The starting design was a 65-residue minibinder that rested its first and third helices against the glutathione import ATP-binding protein GsiA from Pseudomonadota.

Target sequence: MRDLVTRFDIRGGLLNRVKSRVHAVEKVSFDLYAGETLALVGESGCGKSTTGRSLLKLVASQGGTLTFDGQRIDHLSGAALAHLRRDIQFIFQDPYASLDPRLTVGFSIMEPLLVHKAMPRREAEQRVAWLLDKVGLLPEHAQRYPHEFSGGQRQRICIARALALNPKVVIADESVSALDVSIQAQIINLMLDLQREFGIAFLFISHDMAVVERISHRVAVMYLGQIVEMGPRQAVFEQPQHPYTRKLMAAVPVADPAHRRRERALLVDEIPSPIHALGDEPEVAPLMEVAPGHFVARHVISAT

Starting binder sequence: MTVDDHTHEMRMIAWEYVDGSDQEEVEQKMEKFLEDFIADDSYSDKEKQQAEKAYLYYLKNYVLI

Predicted starting complex, target first:
């Protein structure tokens, strides 16, 4: 049984800086479940990066619509809103961007606990040591500064900081894309281990399909500011239905070079890339369930 | 000013609220500080995105608590 943690509803007028000229995000809606990773994917400019920024601004500034445990929470204030904000945390792409270079990494992990008055300082110090261990670092690393660590180690530190307040939801926005492939695998495995241990719901925003295949349970494919296909990872990767999804999956490397070259050539040639033209005709294409838990935009299905 | 120095100063502004300053005044100061950085064409788009993410992190976790 999956436990629904939250539902995000993003409206077209929310954070669309290109709305006056080109639609970047029209309407995006999805659910997150405890212990599950939903990957949000698509090419640059499809609204994926705008969606990540929209979620961050929604959580930070109360802009937009959120539902938590079946209740609308976009009008909350005071302690109730503060609790929600602690339950949703972010991990960003740039390992330098979220760590103050003038602070030890231990203090950077601890500081949210002190600001939120979540526990006495002595207890917070113990939690920092525990978090460092959980992310595969040593307690004595707390006394070092960000420049003393590799990119992969800094990402582990950012993960520890995001976990400090014991969140139910973690939004990982391109969180491994700046790392080399071997370090990416280590961070992905760490995030999966933490998810299994703590029941965290992840929203993983990425353009790297190989990473998505490794970390996700469900995949939502964005095109032109809308979700055009969503379902279990295996269904979306192995049985893509939407032409855009098929194009995206044809570019994913496969272990069998003979099958990779053949599949890519056939899919590209047979599925025209006029999705912009089809997407321009119907701005509101409802998702249709084509298999259990697998949803595809109806209008695009008819065009394939 | 580097984007790292900007991030440090953004944190210090957010701490003014934690130290008892008025929330609205701190929010306006943080927003102005970001806007000045964004408006400076000597910074790359990547640097401006980094500054915005830091701003939102400190706003969310230090001021809107």
């Amino acid at each position: 049984m999956r436990d629904l943690v939250t539902r995000f509803d993003i409206r077209g007028g929310l954070l669309n800086r290109v709305k006056s000229r080109v639609h970047a995000v029209e309407k995006v809606s999805f659910d997150l479940y405890a212990g599950e990773t939903l990957a949000l994917v698509g090419e640059s400019g499809c609204g994926k990066s705008t969606t990540g920024r929209s979620l961050l601004k929604l959580v930070a500034s109360q802009g937009g619509t959120l539902t938590f445990d079946g209740q609308r929470i976009d009008h909350l204030s005071g302690a109730a809103l503060a609790h929600l904000r602690r339950d949703i945390q972010f991990i960003f792409q740039d390992p330098y961007a979220s760590l103050d270079p003038r602070l030890t990494v231990g203090f950077s992990i601890m500081e949210p606990l002190l600001v939120h008055k979540a526990m006495p300082r002595r207890e917070a110090e113990q939690r920092v040591a525990w978090l460092l261990d959980k992310v595969g670092l040593l307690p004595e690393h707390a006394q070092r500064y960000p420049h003393e660590f590799s990119g992969g180690q800094r990402q582990r530190i950012c993960i520890a900081r995001a976990l400090a307040l014991n969140p139910k939801v973690v939004i990982a926005d391109e969180s491994v894309s700046a790392l080399d492939v071997s370090i990416q695998a280590q961070i992905i495995n760490l995030m999966l281990d933490l998810q299994r241990e703590f029941g965290i719901a992840f929203l993983f925003i990425s353009h790297d399909m190989a990473v998505v295949e490794r970390i996700s349970h469900r995949v939502a494919v964005m095109y032109l500011g809308q979700i055009v296909e969503m379902g279990p990872r295996q269904a979306v990767f192995e049985q893509p239905q939407h032409p855009y999804t098929r194009k995206l999956m044809a570019a994913v490397p496969v272990a069998d070079p003979a099958h990779r070259r053949r599949e890519r050539a056939l899919l590209v040639d047979e599925i025209p890339s006029p999705i912009h033209a089809l997407g321009d005709e119907p701005e509101v294409a409802p998702l249709m369930e084509v298999a259990p838990g697998h949803f595809v935009a109806r209008h695009v299905i008819s065009a394939t | 000013m580097t984007v790292d120095d900007h991030t440090h100063e953004m944190r210090m502004i957010a701490w003014e609220y934690v130290d008892g300053s008025d929330q609205e005044e701190v929010e306006q100061k943080m927003e102005k500080f970001l806007e000045d950085f964004i408006a400076d064409d000597s910074y790359s788009d990547k640097e401006k995105q980094q500054a915005e993410k830091a701003y939102l992190y400190y706003l969310k976790n230090y001021v809107l608590i």

The binder's first helix lay along the target loop from Asp100 to Leu103 and reached Glu111 and Val115 on a target helix. Its third helix ran from target Ala97, past Phe92 and the strand carrying Ile88 and Gln89, toward His116. All structures here were modelled, so every effect on binding is a prediction rather than a measurement. Each variant was compared with the reference, the best design up to that point.

## Variant 1: H8R and K60M

Together, H8R and K60M were predicted to destabilize the complex. Binder His8 had hydrogen-bonded to target Asp100 and Arg102; arginine kept the packing but lost those bonds and put positive charge beside Arg102. On the third helix, Met60 still lay against target Phe90 but could not replace lysine's hydrogen bonds to the backbone of target Arg85 and Ile88. Either change could have been responsible.

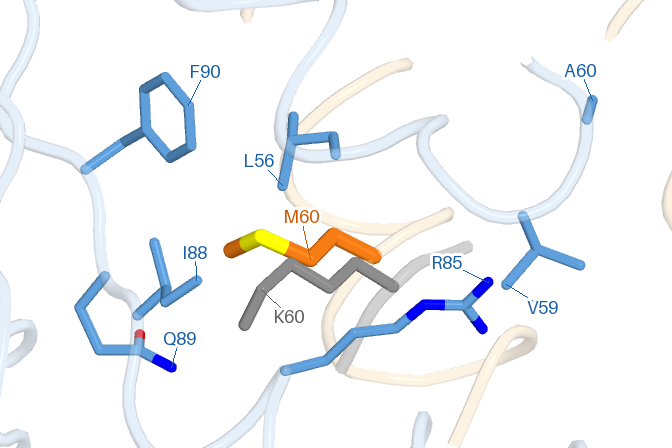
K60M near target Arg85, Ile88 and Phe90, with the old side chain gray, the new one orange and target residues blue. Each close-up shows one of several predicted models, with close polar atoms joined by dashes; the text counts only contacts that most of the models share.

## Variant 2: R11M and Y57E

The pair R11M and Y57E was predicted to destabilize the complex greatly. Binder Arg11 had formed salt bridges with target Asp100 and Glu111, while binder Tyr57 had packed against and hydrogen-bonded to target Arg161. The variant could not be placed reliably, leaving its contacts unknown.

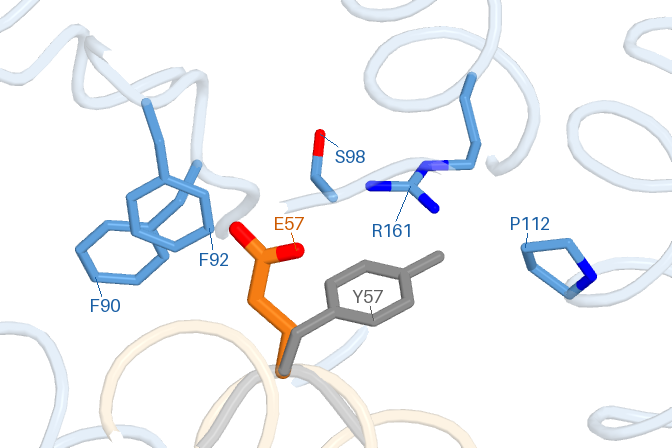
Y57E, overlaid on the reference pose, near target Phe92, Ser98 and Arg161.

## Variant 3: R11L

On its own, R11L was predicted to destabilize the complex severely, and again no dependable binding arrangement emerged. Leucine offers hydrocarbon surface but lacks arginine's reach and charge, suggesting that the bridge between target Asp100 and Glu111 anchored the binder's first helix.

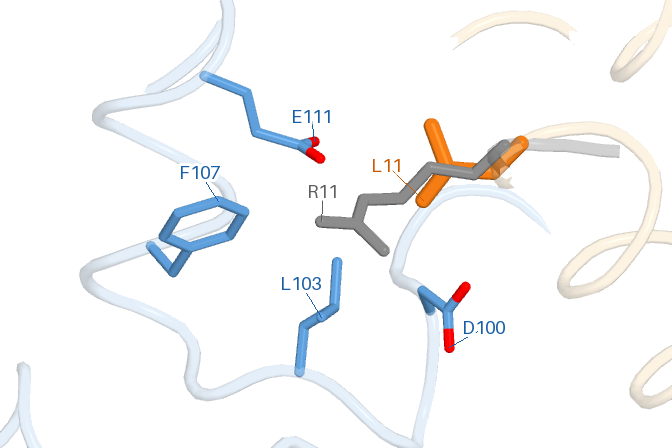
R11L beside target Asp100, Leu103 and Glu111.

## Variant 4: K53E

The change K53E was predicted to stabilize the complex. Lys53, on the binder's third helix, had simply rested against target Phe92. Glutamate kept that contact, added packing against target Ala97 and hydrogen-bonded to the backbone of target Gln93 and Asp94. Nearby, binder Gln49 gained a hydrogen bond to target Gln93, and binder Tyr57 and Tyr58 gained packing against target Phe92 and Ser98, respectively.

A carboxylate can accept hydrogen bonds from backbone amides, which lysine's side chain cannot, although removing positive charge near target Arg53 may also have mattered. This variant became the reference.

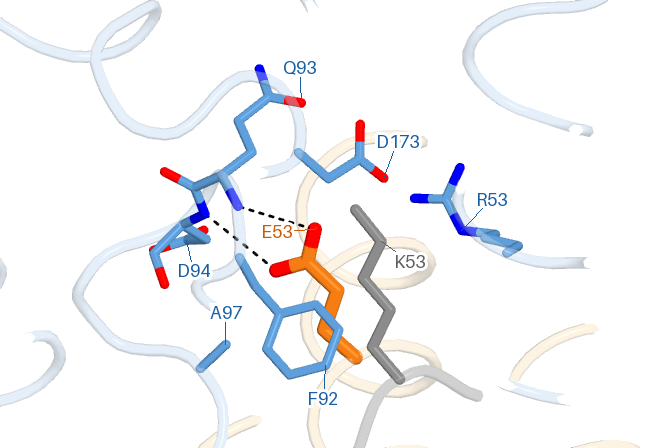
K53E among target Arg53, Phe92, Gln93, Asp94 and Ala97.

## Variant 5: Y58L

A large destabilization of the complex was predicted for Y58L. Binder Tyr58 had packed against target Ser98 and hydrogen-bonded to its backbone, whereas leucine made no lasting contact. Binder Glu53 also lost its bond to the target Gln93 backbone. Tyrosine's length and hydroxyl were probably needed to reach this loop.

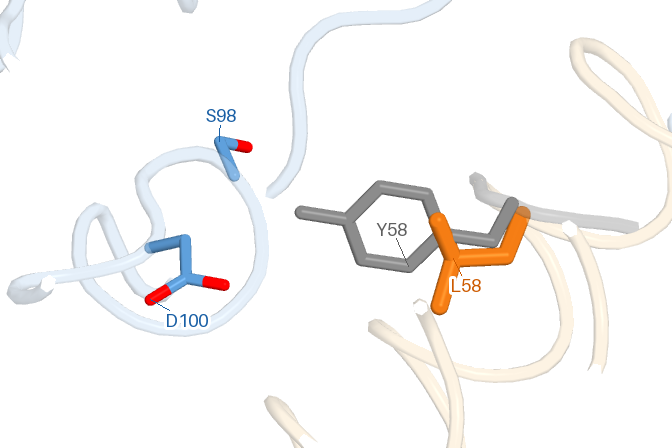
Y58L near target Ser98 and Asp100.

## Variant 6: Q49Y and Y57E

Combining Q49Y with Y57E was predicted to destabilize the complex strongly. Binder position 49 traded its hydrogen bond to target Gln93 for packing against target Arg53. Binder Tyr57 had fitted against target Phe92, Ser98 and Arg161, but glutamate only grazed the site, and the binder shifted. Both variants containing Y57E fared very poorly, hinting that a ring suited this site better than a charge complementary to Arg161, though neither isolated the change.

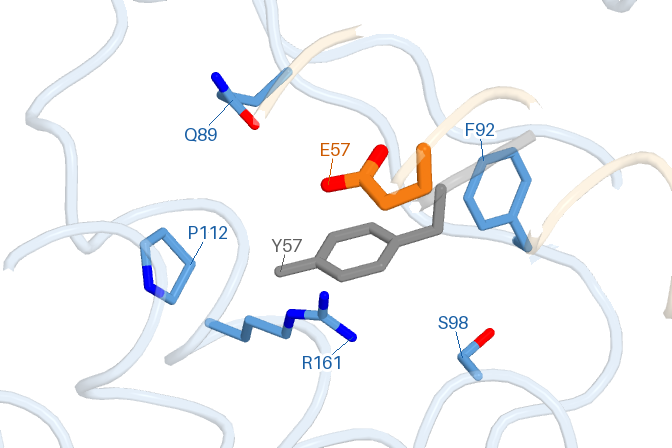
Y57E among target Gln89, Phe92, Ser98 and Arg161.

## Variant 7: Y58K and Y62N

With Y58K and Y62N, the complex was predicted to be greatly destabilized. Binder Tyr58 had held target Ser98, while binder Tyr62 had hydrogen-bonded to target Glu111 and packed against it and Val115. No trustworthy placement was obtained. Losing both rings probably removed much of the third helix's support, but the share due to Y62N was unresolved.

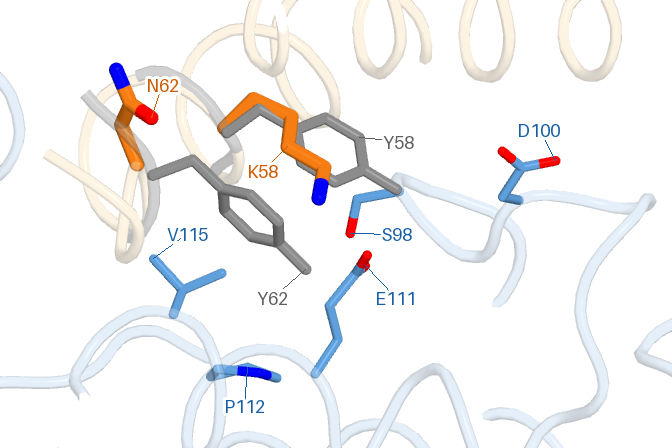
Y58K and Y62N, overlaid on the reference pose, near target Ser98, Glu111 and Val115.

## Variant 8: D4V and Y58L

D4V together with Y58L was predicted to destabilize the complex. Binder Asp4 had touched target Pro101, and valine reached target Tyr96 as well. Binder Leu58 again found no steady partner, and the binder moved, losing the bond from its Gln49 to target Gln93. The penalty was smaller than for Y58L alone, so replacing Asp4 may have partly compensated.

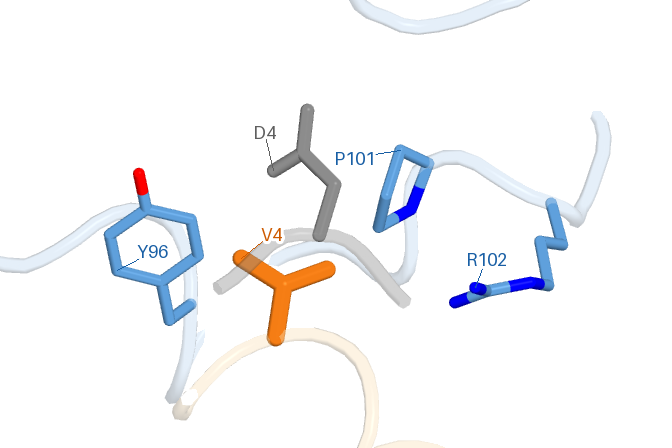
D4V near target Tyr96, Pro101 and Arg102.

## Variant 9: W15L and S21A

The changes W15L and S21A were predicted to stabilize the complex. Trp15, on the binder's first helix, had hydrogen-bonded to target Glu111 and packed against it and Val115; leucine scarcely reached Glu111. Binder position 21, in a loop, had no persistent target contact as serine or alanine. The contacts did not explain the gain, and neither change could be credited separately. Both joined K53E in the reference.

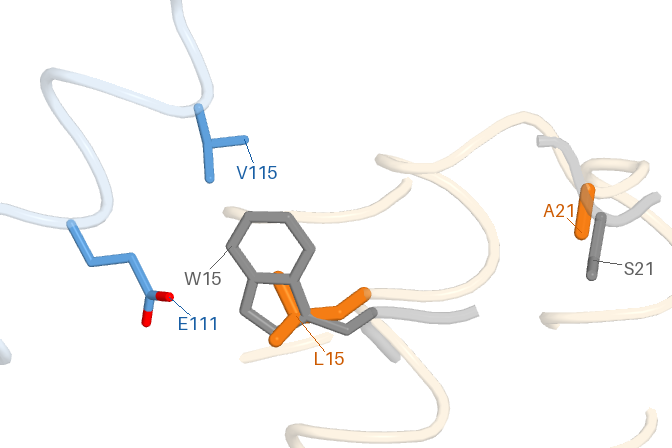
W15L and S21A, shown with target Glu111 and Val115.

## Variant 10: Q49E and E53Y

Q49E with E53Y was predicted to leave the stability of the complex about the same. Binder Glu49 formed a salt bridge with target Arg53 in place of the hydrogen bond to target Gln93. Binder Glu53 packed against target Phe92 and Ala97 in this reference, and tyrosine retained only Phe92. The changes may have offset each other, or position 53 may have benefited mainly from no longer being lysine. Neither was kept.

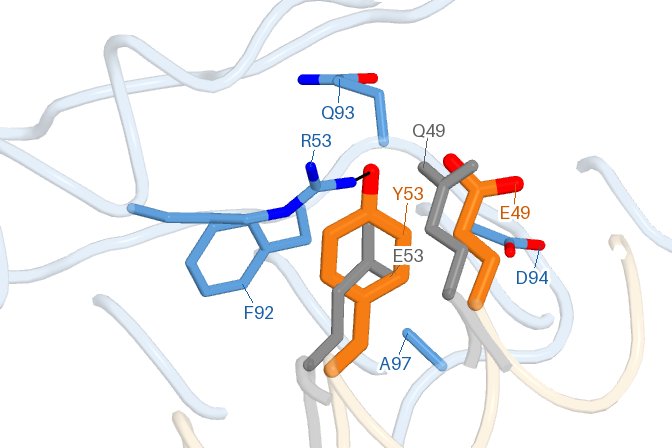
Q49E and E53Y near target Arg53, Phe92, Gln93 and Ala97.

## Variant 11: N61Q

N61Q was predicted neither to stabilize nor to destabilize the complex appreciably. Near the end of the binder's third helix, glutamine preserved asparagine's hydrogen bond to target Gln89, and its backbone still bonded to target His116. The longer amide apparently did the same job, and the reference kept Asn61.

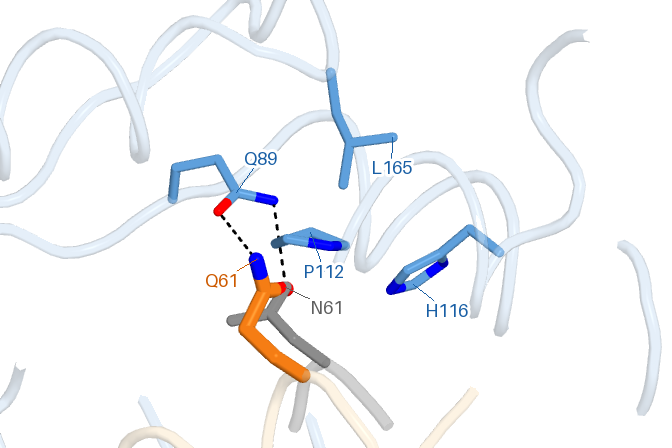
N61Q beside target Gln89 and His116.

## Variant 12: Y58N and K60E

The combination of Y58N and K60E was predicted to destabilize the complex. Binder Asn58 lost tyrosine's hold on target Ser98. Binder Glu60 still packed against target Leu56 and Phe90 but lacked lysine's bonds to the target Arg85 and Ile88 backbone, as expected of a group unable to donate hydrogen bonds to carbonyls. Binder Asn61 also lost its bond to target Gln89. New packing by binder Tyr62 and Ile65 apparently did not make up for these losses.

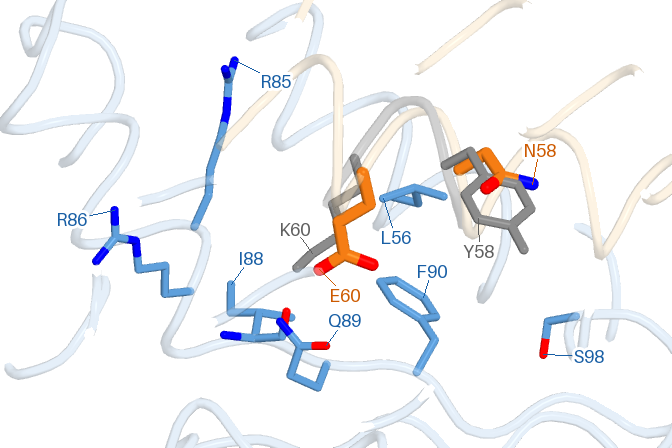
Y58N and K60E, shown with target Arg85, Ile88, Phe90 and Ser98.

## Variant 13: D4G

D4G was predicted to stabilize the complex. Binder Asp4 had packed against target Pro101, which glycine only brushed, so the contacts offered no direct explanation. Shedding a negative charge near the loop carrying target Asp100 might have helped, which would also fit the apparent compensation by valine. The change was carried into the reference.

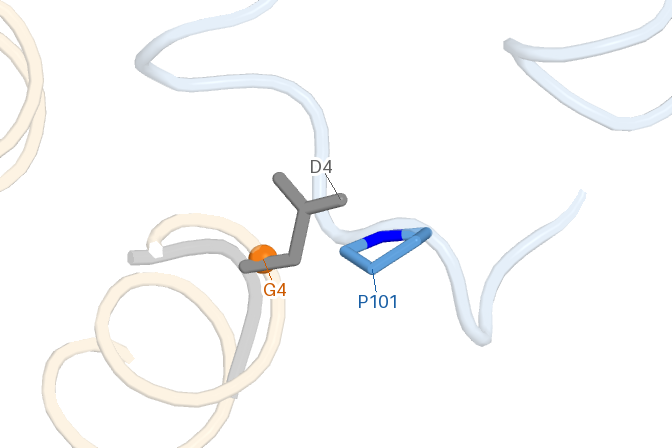
D4G next to target Pro101.

## Variant 14: N61W

The change N61W was predicted to destabilize the complex. Binder Trp61 retained the hydrogen bonds to target Gln89 and His116 and added packing against both, along with target Pro112 and Leu165. These contacts did not account for the result. Since glutamine was tolerated, the rigid indole may have been too bulky.

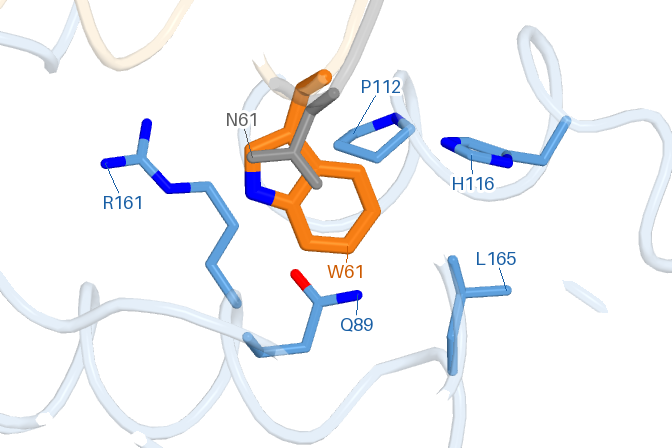
N61W among target Gln89, Pro112, His116 and Leu165.

## The resulting design and the target's preferences

The best design was variant 13, carrying D4G, W15L, S21A and K53E. Together these changes were predicted to stabilize the complex greatly relative to the start, and the interface was modelled with confidence.

Final binder sequence: MTVGDHTHEMRMIALEYVDGADQEEVEQKMEKFLEDFIADDSYSDKEKQQAEEAYLYYLKNYVLI

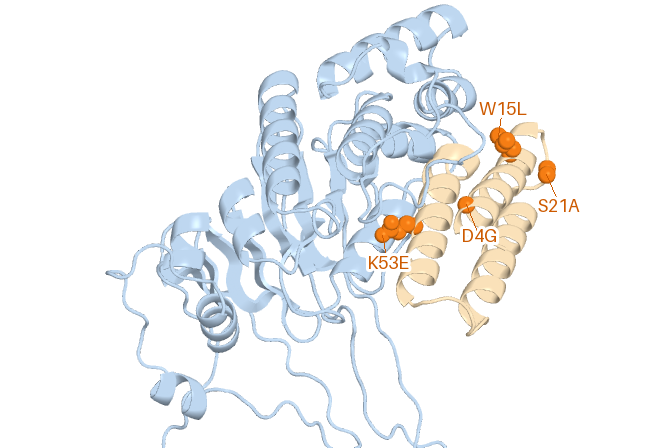
The final complex, with the target pale blue, the binder pale orange and side chains that differ from the start as orange spheres.

On the binder's first helix, the predictions favored arginine at position 11, bridging target Asp100 and Glu111. On the third, they favored tyrosine at 58, reaching the backbone of target Ser98, and glutamate over lysine at 53, beside target Phe92. Paired changes gave less certain support for histidine at binder position 8, tyrosines at 57 and 62, and a lysine at 60 able to donate hydrogen bonds to the target backbone.

The predictions also favored glycine over aspartate at binder position 4, a modest amide at 61, and Leu15 with Ala21 as a pair. They disfavored leucine at 11 or 58 and tryptophan at 61, and more tentatively glutamate at 57 or added positive charge beside target Arg102. Overall, they favored well-placed charges and hydrogen bonds over simply enlarging the contact surface.